# Reading a minibinder's interface with a tick sulfotransferase domain

The target is a sulfotransferase domain-containing protein from hard ticks (Ixodidae). Its site is a largely helical surface with neighbouring strands and loops, mixing hydrophobic and charged side chains.

Target sequence: MAEFKHHSSLQVIDGDLYTITNNATLIREVLQFEPSSEHVIIVSYYASGTHWMQQMCQLVLHGGRSAATHGEFWNRSPFLEDSGIRVTEVTSSPRLLTTHLRPGKITMNGSAKYVYVCRKPWDVCVSLYDFLRQMPVSPLEISFDEFVDMFLDGRLPVPEYFGHVYAGFLLRNEPNVFFVTYEEITKDTRGVVVRLANFLGEQYRKRN

Starting binder: TLLKRFFSFAEELIKKGGSDDDDEVELALEFVKWFIENFFSDDEDDEEFNFIFFFFLTRYLLRQLRER

Folding the sequences together gives this model.
């Protein structure tokens, strides 16, 4: 029997589950962060195409130049949960940031730009299972069938999937929100990149 | 057709779920329609998965409408 919310490698911060390796003070600061017009924030559920969107945003913002190293890639689009609010400092506008926090937990305002990517639940479920099963600290030990039931029922130590996607969906028509599915990116990658470049700024359109 | 039947059933369940806020019900139904159109498969082999996702999706939304 999996009892993730009572697992010693997990902690509750403001009603949500995190790994014990997360810094609670840092997370609470991130929950209070107010993005500005100099910020672009990628918001996604786990296993929903975050790395792909990070790459697309970086290519758009950096004239088609890929990051040369893993370190550069992460510095160009750091996770707020891992690094805290210090990475929100703007040294070159726009500042690209990434989070798995649900829209609403990460502040959504009219000043910043948000890129929301979601993915069909089956593919998320499979990919998340593989990820959690291979964690170096407290790997998942339940069967895939048990995991699917817990995932769909919101009983896993991760944000509830339907709630995350619904929160993003409710904002899909906001002028400062770019809402896209992983499936749309797969179907027409070039078309999505063009739309993304227009969203981030018309000066980026022709470079991609 | 099959996807329209999922939506019609969701509409019945959500409207009967008892929320008095017509705007909240409308948003939930828009989400169900979008979710079905984008994430459900027309493939007969995937019909079981569509039904499972439909069940949990509608249960989630009904819970949200009641908790407000």
């Amino acid at each position: 029997m999996a009892e993730f919310k009572h697992h010693s490698s997990l902690q509750v911060i403001d009603g949500d589950l995190y790994t014990i390796t997360n810094n609670a003070t840092l997370i609470r600061e991130v929950l209070q962060f107010e993005p500005s017009s100099e910020h672009v924030i990628i918001v996604s559920y786990y296993a929903s195409g975050t790395h792909w969107m990070q790459q697309m945003c970086q290519l758009v913002l950096h004239g088609g130049r890929s990051a040369a190293t893993h370190g550069e890639f992460w510095n160009r689009s750091p996770f707020l949960e891992d690094s805290g609010i210090r990475v929100t400092e703007v040294t070159s506008s726009p500042r690209l940031l990434t989070t798995h926090l649900r829209p609403g937990k990460i502040t959504m305002n009219g000043s910043a730009k948000y890129v929301y990517v979601c993915r069909k639940p089956w593919d998320v479920c499979v990919s998340l299972y593989d990820f959690l099963r291979q964690m170096p600290v407290s790997p998942l030990e339940i069967s895939f069938d048990e995991f699917v039931d817990m995932f769909l029922d919101g009983r896993l130590p991760v944000p509830e999937y339907f709630g995350h996607v619904y929160a993003g969906f409710l904002l899909r028509n906001e002028p400062n929100v770019f809402f896209v599915t992983y499936e749309e990116i797969t179907k027409d990658t070039r078309g999505v990149v063009v739309r993304l470049a227009n969203f981030l700024g018309e000066q980026y359109r022709k470079r991609n | 057709t099959l996807l329209k039947r999922f939506f019609s059933f969701a509409e019945e369940l959500i409207k009967k779920g008892g929320s008095d806020d017509d705007d909240e019900v409308e948003l939930a139904l828009e989400f169900v329609k979008w979710f079905i159109e984008n994430f459900f498969s027309d493939d007969e082999d995937d019909e079981e998965f569509n039904f499972i996702f439909f069940f949990f999706l509608t249960r989630y939304l009904l819970r949200q409408l009641r908790e407000r």

The binder has 68 residues and meets the target through its second and third helices. All structures and changes in binding described here are computed, and none has been checked by measurement. Each round makes substitutions in the best design so far, called the template. Substituted positions always belong to the binder.

## The helices facing target F162 and Y166

Round 1 makes I52->L, Y60->F and Q64->E. I52 grazes target L152, Y60 lies against target E160, F162, G163 and Y166, and Q64 has no steady partner. Is the variant predicted to outperform the template?

Result: Yes, and it becomes the template. L52 now packs against L152, F60 keeps the tyrosine's partners except E160, and E64 stays free. Closer hydrophobic packing may explain the gain, though no single substitution can take the credit.

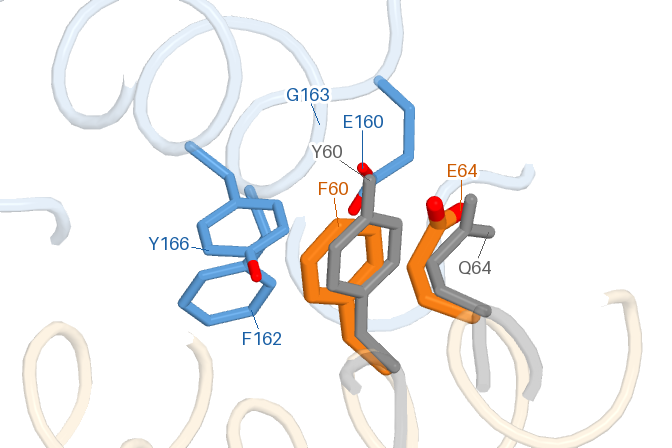
Y60->F and Q64->E are shown with target E160, F162, G163 and Y166, with old side chains gray, new ones orange and target residues blue. In every panel, a dashed line is a polar contact in that particular model; the text counts only contacts that most of the models share.

Round 2 makes F56->T and L61->K. F56 touches target L152, D153 and F162, while L61 rests on target Y166. Is the variant predicted to retain less affinity?

Result: Yes, far less. T56 loses D153, and K61 adds a hydrogen bond to Y166. Binder F53 also reaches target F151 and F162. These gains apparently cannot offset a smaller side chain at 56, a charge at 61, or both.

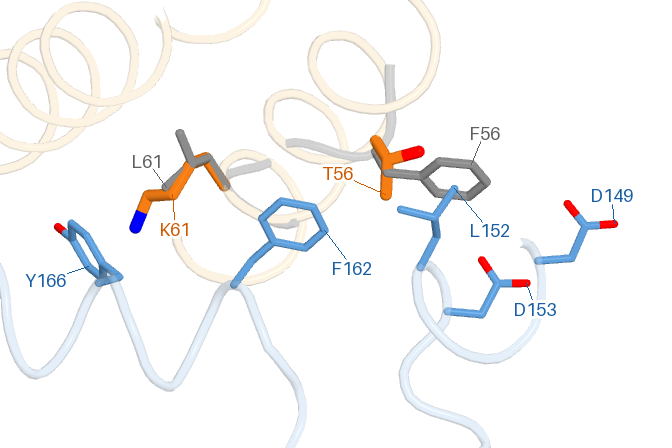
F56->T and L61->K are shown with target L152, D153, F162 and Y166.

Round 3 makes F31->W and F60->D. F31 sits against target V165, Y166 and F169, and F60 against target F162, G163 and Y166. Would predicted binding be unaffected?

Result: No, it drops steeply, and the binder cannot be placed reliably. Tryptophan may crowd its space, or aspartate may be costly to bury against aromatic rings.

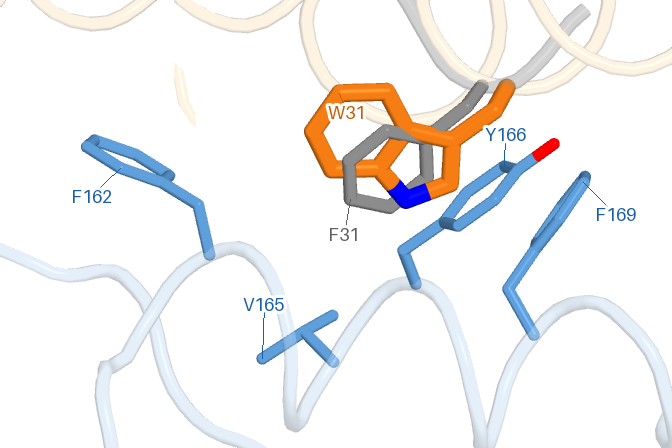
F31->W is shown with target F162, V165, Y166 and F169.

Round 4 makes A28->Q, F56->L and R59->D. A28 brushes target Y166, F56 touches target L152, D153 and F162, and R59 forms a salt bridge with D153. Should the variant outperform the template?

Result: No, it is predicted to bind far worse. Q28 still only brushes Y166, L56 loses D153, and D59 has no steady partner, although binder E24 gains a hydrogen bond to Y166. Replacing a salt bridge with a like charge is a plausible cause.

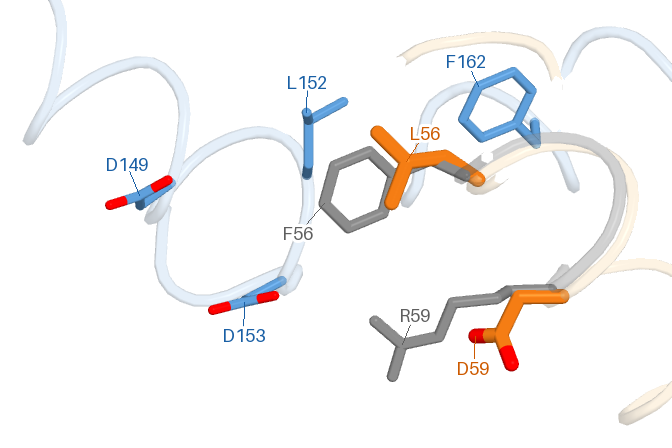
F56->L and R59->D are shown with target D149, L152, D153 and F162.

Round 5 makes L57->M and F60->R. Both old residues touch target F162, and F60 also covers target G163 and Y166. Does the modelled variant retain less affinity?

Result: Yes, it retains less. M57 keeps F162. R60 forms a salt bridge with target E160 but leaves G163 and Y166 and approaches the like charge of target R102, which pairs with binder E64. The new ion pairs seem a poor trade for aromatic packing.

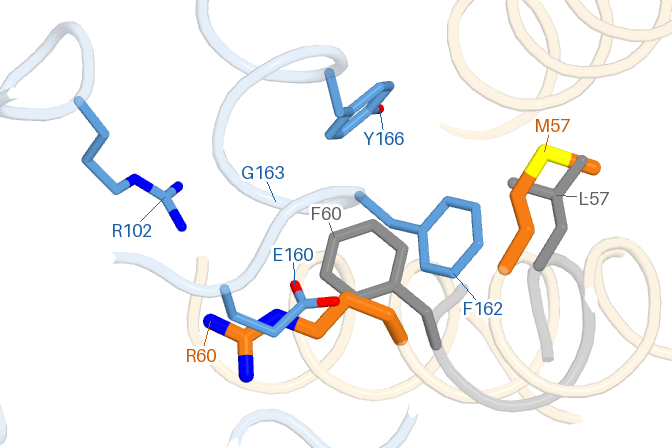
F60->R and L57->M are shown with target R102, E160, F162, G163 and Y166.

## Along helix 2 and across to target D153

Round 6 makes E24->M, E30->I and F39->S. E24 skims target Y166, and E30 lies on target F169 while pairing with target R172. F39 spans target R119, K120, P121, T181 and E183. Would computed binding stay the same?

Result: No, it falls sharply, with no dependable pose. Isoleucine cannot form the salt bridge, and serine is too small to cover the ring's surface, so either could be responsible.

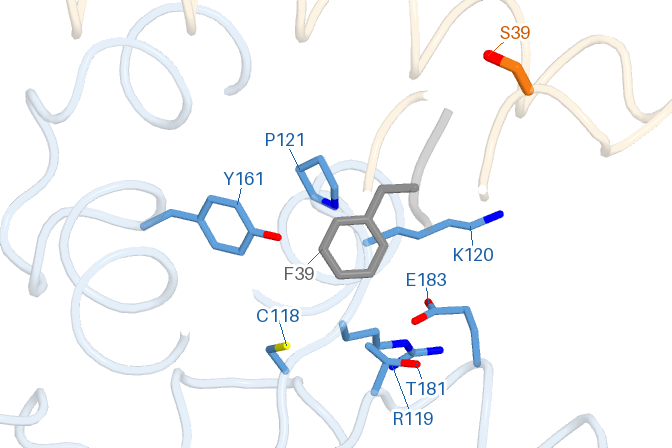
F39->S, laid onto the template's pose, is shown with target R119, K120, P121, T181 and E183.

Round 7 makes L27->Y and R59->K. L27 touches target L170, and R59 pairs with target D153. Is the variant expected to outperform the template?

Result: No, they are predicted to perform alike, and the template stays. Y27 keeps L170, K59 keeps the salt bridge, and binder A28 gains a backbone hydrogen bond to target Y166. Either positive side chain appears to serve at 59.

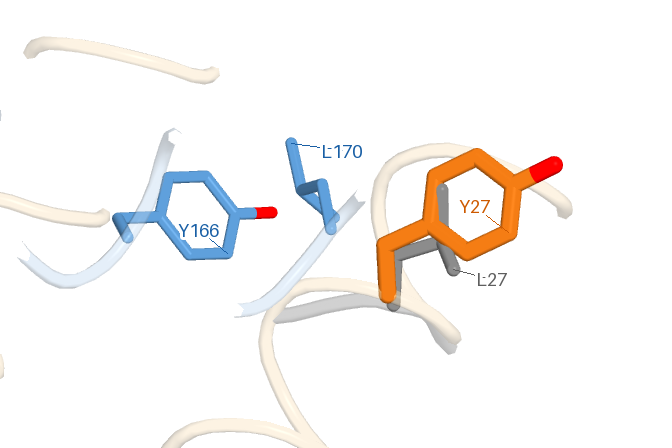
L27->Y is shown with target Y166 and L170.

Round 8 makes A28->Q, F56->G and R66->A. A28 brushes target Y166, F56 touches target L152, D153 and F162, and R66 has no steady partner. Is less affinity predicted?

Result: Yes, the variant retains less. G56 only grazes L152 and F162, while Q28 and A66 add no contacts. Binder L61 loses Y166, although binder E24 hydrogen-bonds to it and binder F53 reaches target F151. Lost packing at 56, at 61 or at both may contribute.

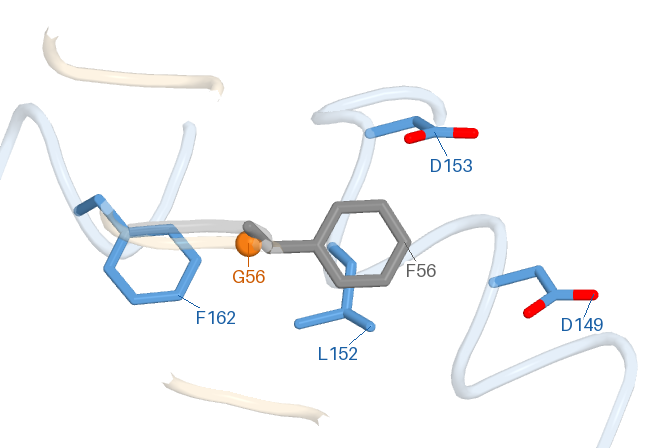
F56->G is shown with target D149, L152, D153 and F162.

## Around target W122, L152 and L170

Round 9 makes L2->R and F49->T. L2, in the first helix, has no steady target contact, and F49 rests on target W122. Would predicted binding be unaffected?

Result: No, it rises, and this variant becomes the template. T49 still touches W122, and R2 stays away from the target. Position 49 seems not to need a ring, but the contacts do not explain the gain.

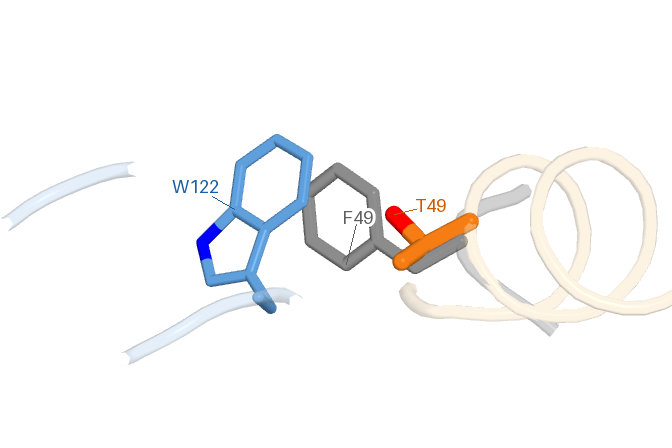
F49->T is shown with target W122.

Round 10 makes E24->G, L27->I and F56->G. E24 has no steady partner, L27 touches target L170, and F56 meets target L152, D153 and F162. Does the modelled variant outperform the template?

Result: No, they perform alike, and the template stays. G24 is free, I27 shifts to target Y166, and G56 again makes only glancing contact. Binder L52 loses L152, while binder F53 gains target F151. The ring at 56 is thus dispensable in this setting, so it may not explain the earlier losses alone.

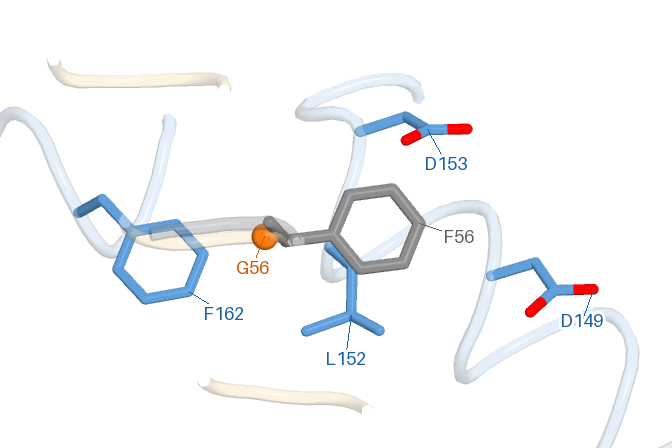
F56->G is shown with target D149, L152, D153 and F162.

Round 11 makes E12->V and L27->T. E12 has no steady target contact, and L27 touches target L170. Is the variant expected to retain less affinity?

Result: No, its predicted affinity is about the same, and the template is kept. V12 makes no steady contact, and T27 just skims target Y166, F169 and L170. Packing at 27 probably contributes little.

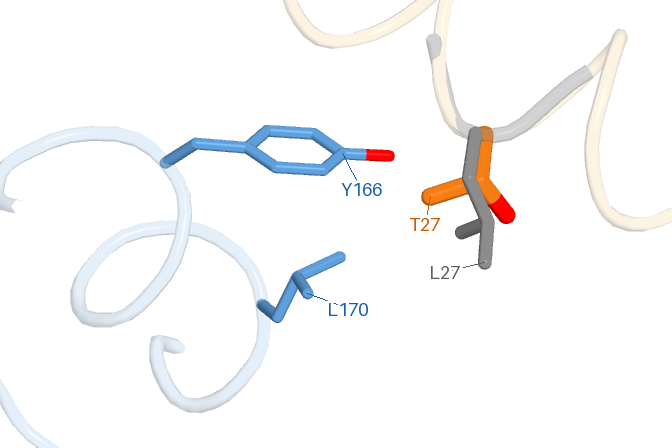
L27->T is shown with target Y166 and L170.

## From target F162 to F169 and the strands

Round 12 makes N38->G and F60->L. N38 grazes target T181, and F60 in this template touches target E160, F162, G163 and Y166. Would computed binding be unchanged?

Result: No, it drops a long way. G38 loses its contact, and L60 keeps only E160 and F162. Leucine may lack the reach of a flat ring, although glycine could also destabilize helix 2.

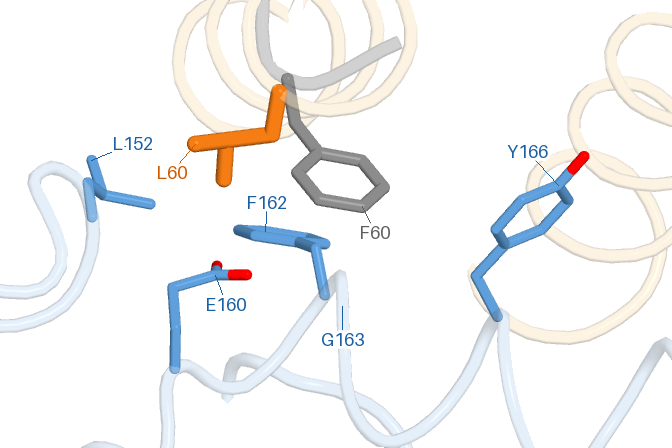
F60->L is shown with target E160, F162, G163 and Y166.

Round 13 makes F31->I and F39->Q. F31 meets target V165, Y166 and F169, while F39 spans target R119, K120, P121, T181 and E183. Is the variant predicted to outperform the template?

Result: No, it underperforms badly. I31 loses V165, and Q39 keeps only K120. Binder F35 picks up V165, but binder F56 loses target F162. The smaller area covered without the rings is a likely reason.

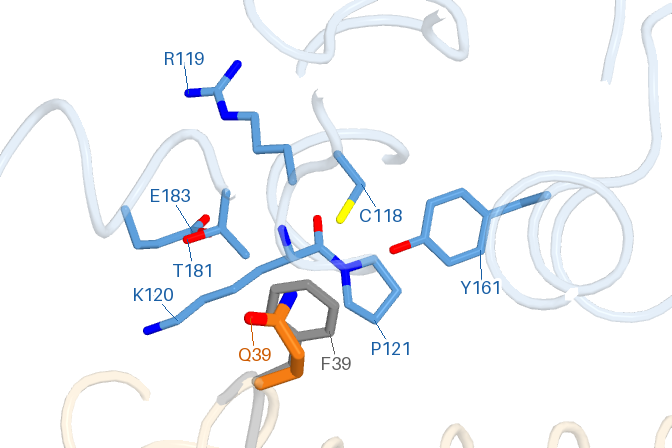
F39->Q is shown with target R119, K120, P121, T181 and E183.

Round 14 makes E30->R, L57->Y and L61->S. E30 touches target F169 and pairs with target R172, L57 rests on target F162, and L61 on target Y166. Does the modelled variant retain less affinity?

Result: Yes, much less, and its placement is uncertain. R30 could repel R172, tyrosine could crowd F162, and serine offers Y166 little surface, but these effects cannot be separated.

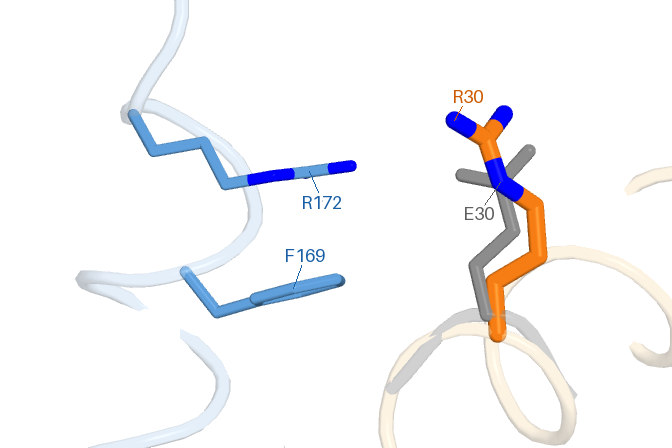
E30->R is shown with target F169 and R172.

Round 15 makes F31->W, W34->L and F60->I. F31 meets target V165, Y166 and F169, and W34 reaches target C118, V165, F169, F179 and T181. F60 covers target E160, F162, G163 and Y166. Would predicted binding be unaffected?

Result: No, it falls greatly, and no trustworthy pose emerges. Enlarging one ring while removing two others probably spoils the fit.

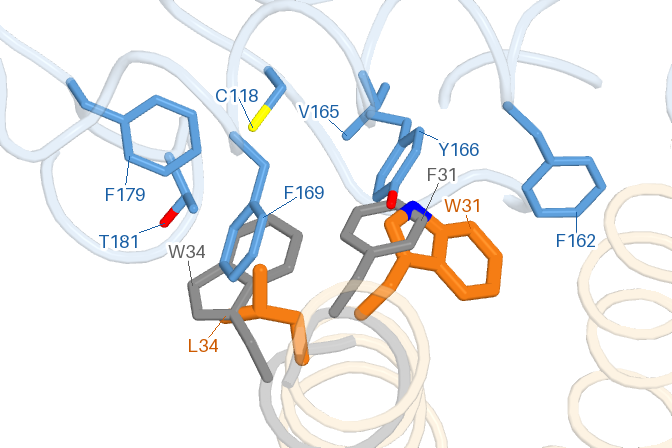
F31->W and W34->L, laid onto the template's pose, are shown with target C118, V165, Y166, F169, F179 and T181.

## What the target favors

The best design comes from round 9 and carries L2->R, F49->T, I52->L, Y60->F and Q64->E. It is predicted to bind better than the start, with a confidently modelled interface.

Final binder: TRLKRFFSFAEELIKKGGSDDDDEVELALEFVKWFIENFFSDDEDDEETNFLFFFFLTRFLLRELRER

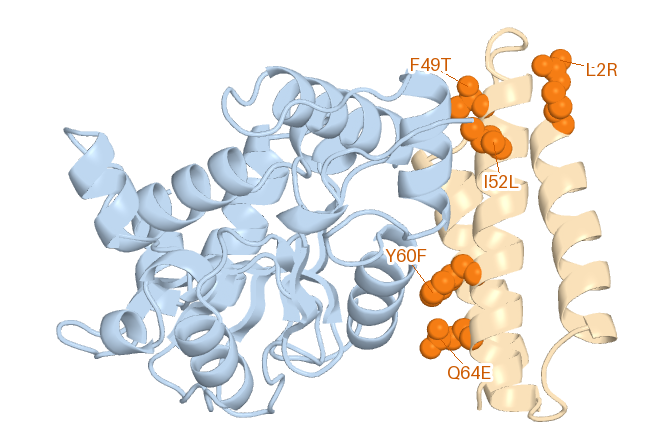
The final complex is shown with the target pale blue, the binder pale orange and the side chains that differ from the start as orange spheres.

The predictions favor an aromatic core on the binder: F31 and W34 against target V165 and F169, F39 around target P121 and T181, and F60 across target F162, G163 and Y166. Binder F35 and F53 also pack there but were never varied. Leucines at 52, 57 and 61 add hydrophobic contact. At the edges, the predictions favor an acid at 30 facing target R172 and arginine or lysine at 59 facing target D153.

Position 27 tolerates varied side chains, threonine serves at 49, and the value of F56 appears to depend on context. Because substitutions always came in groups, each preference is an inference. The predictions argue against reversing the edge charges, resizing the ring at 31, placing small or polar residues at 39 or 61, and putting charged or aliphatic side chains at 60.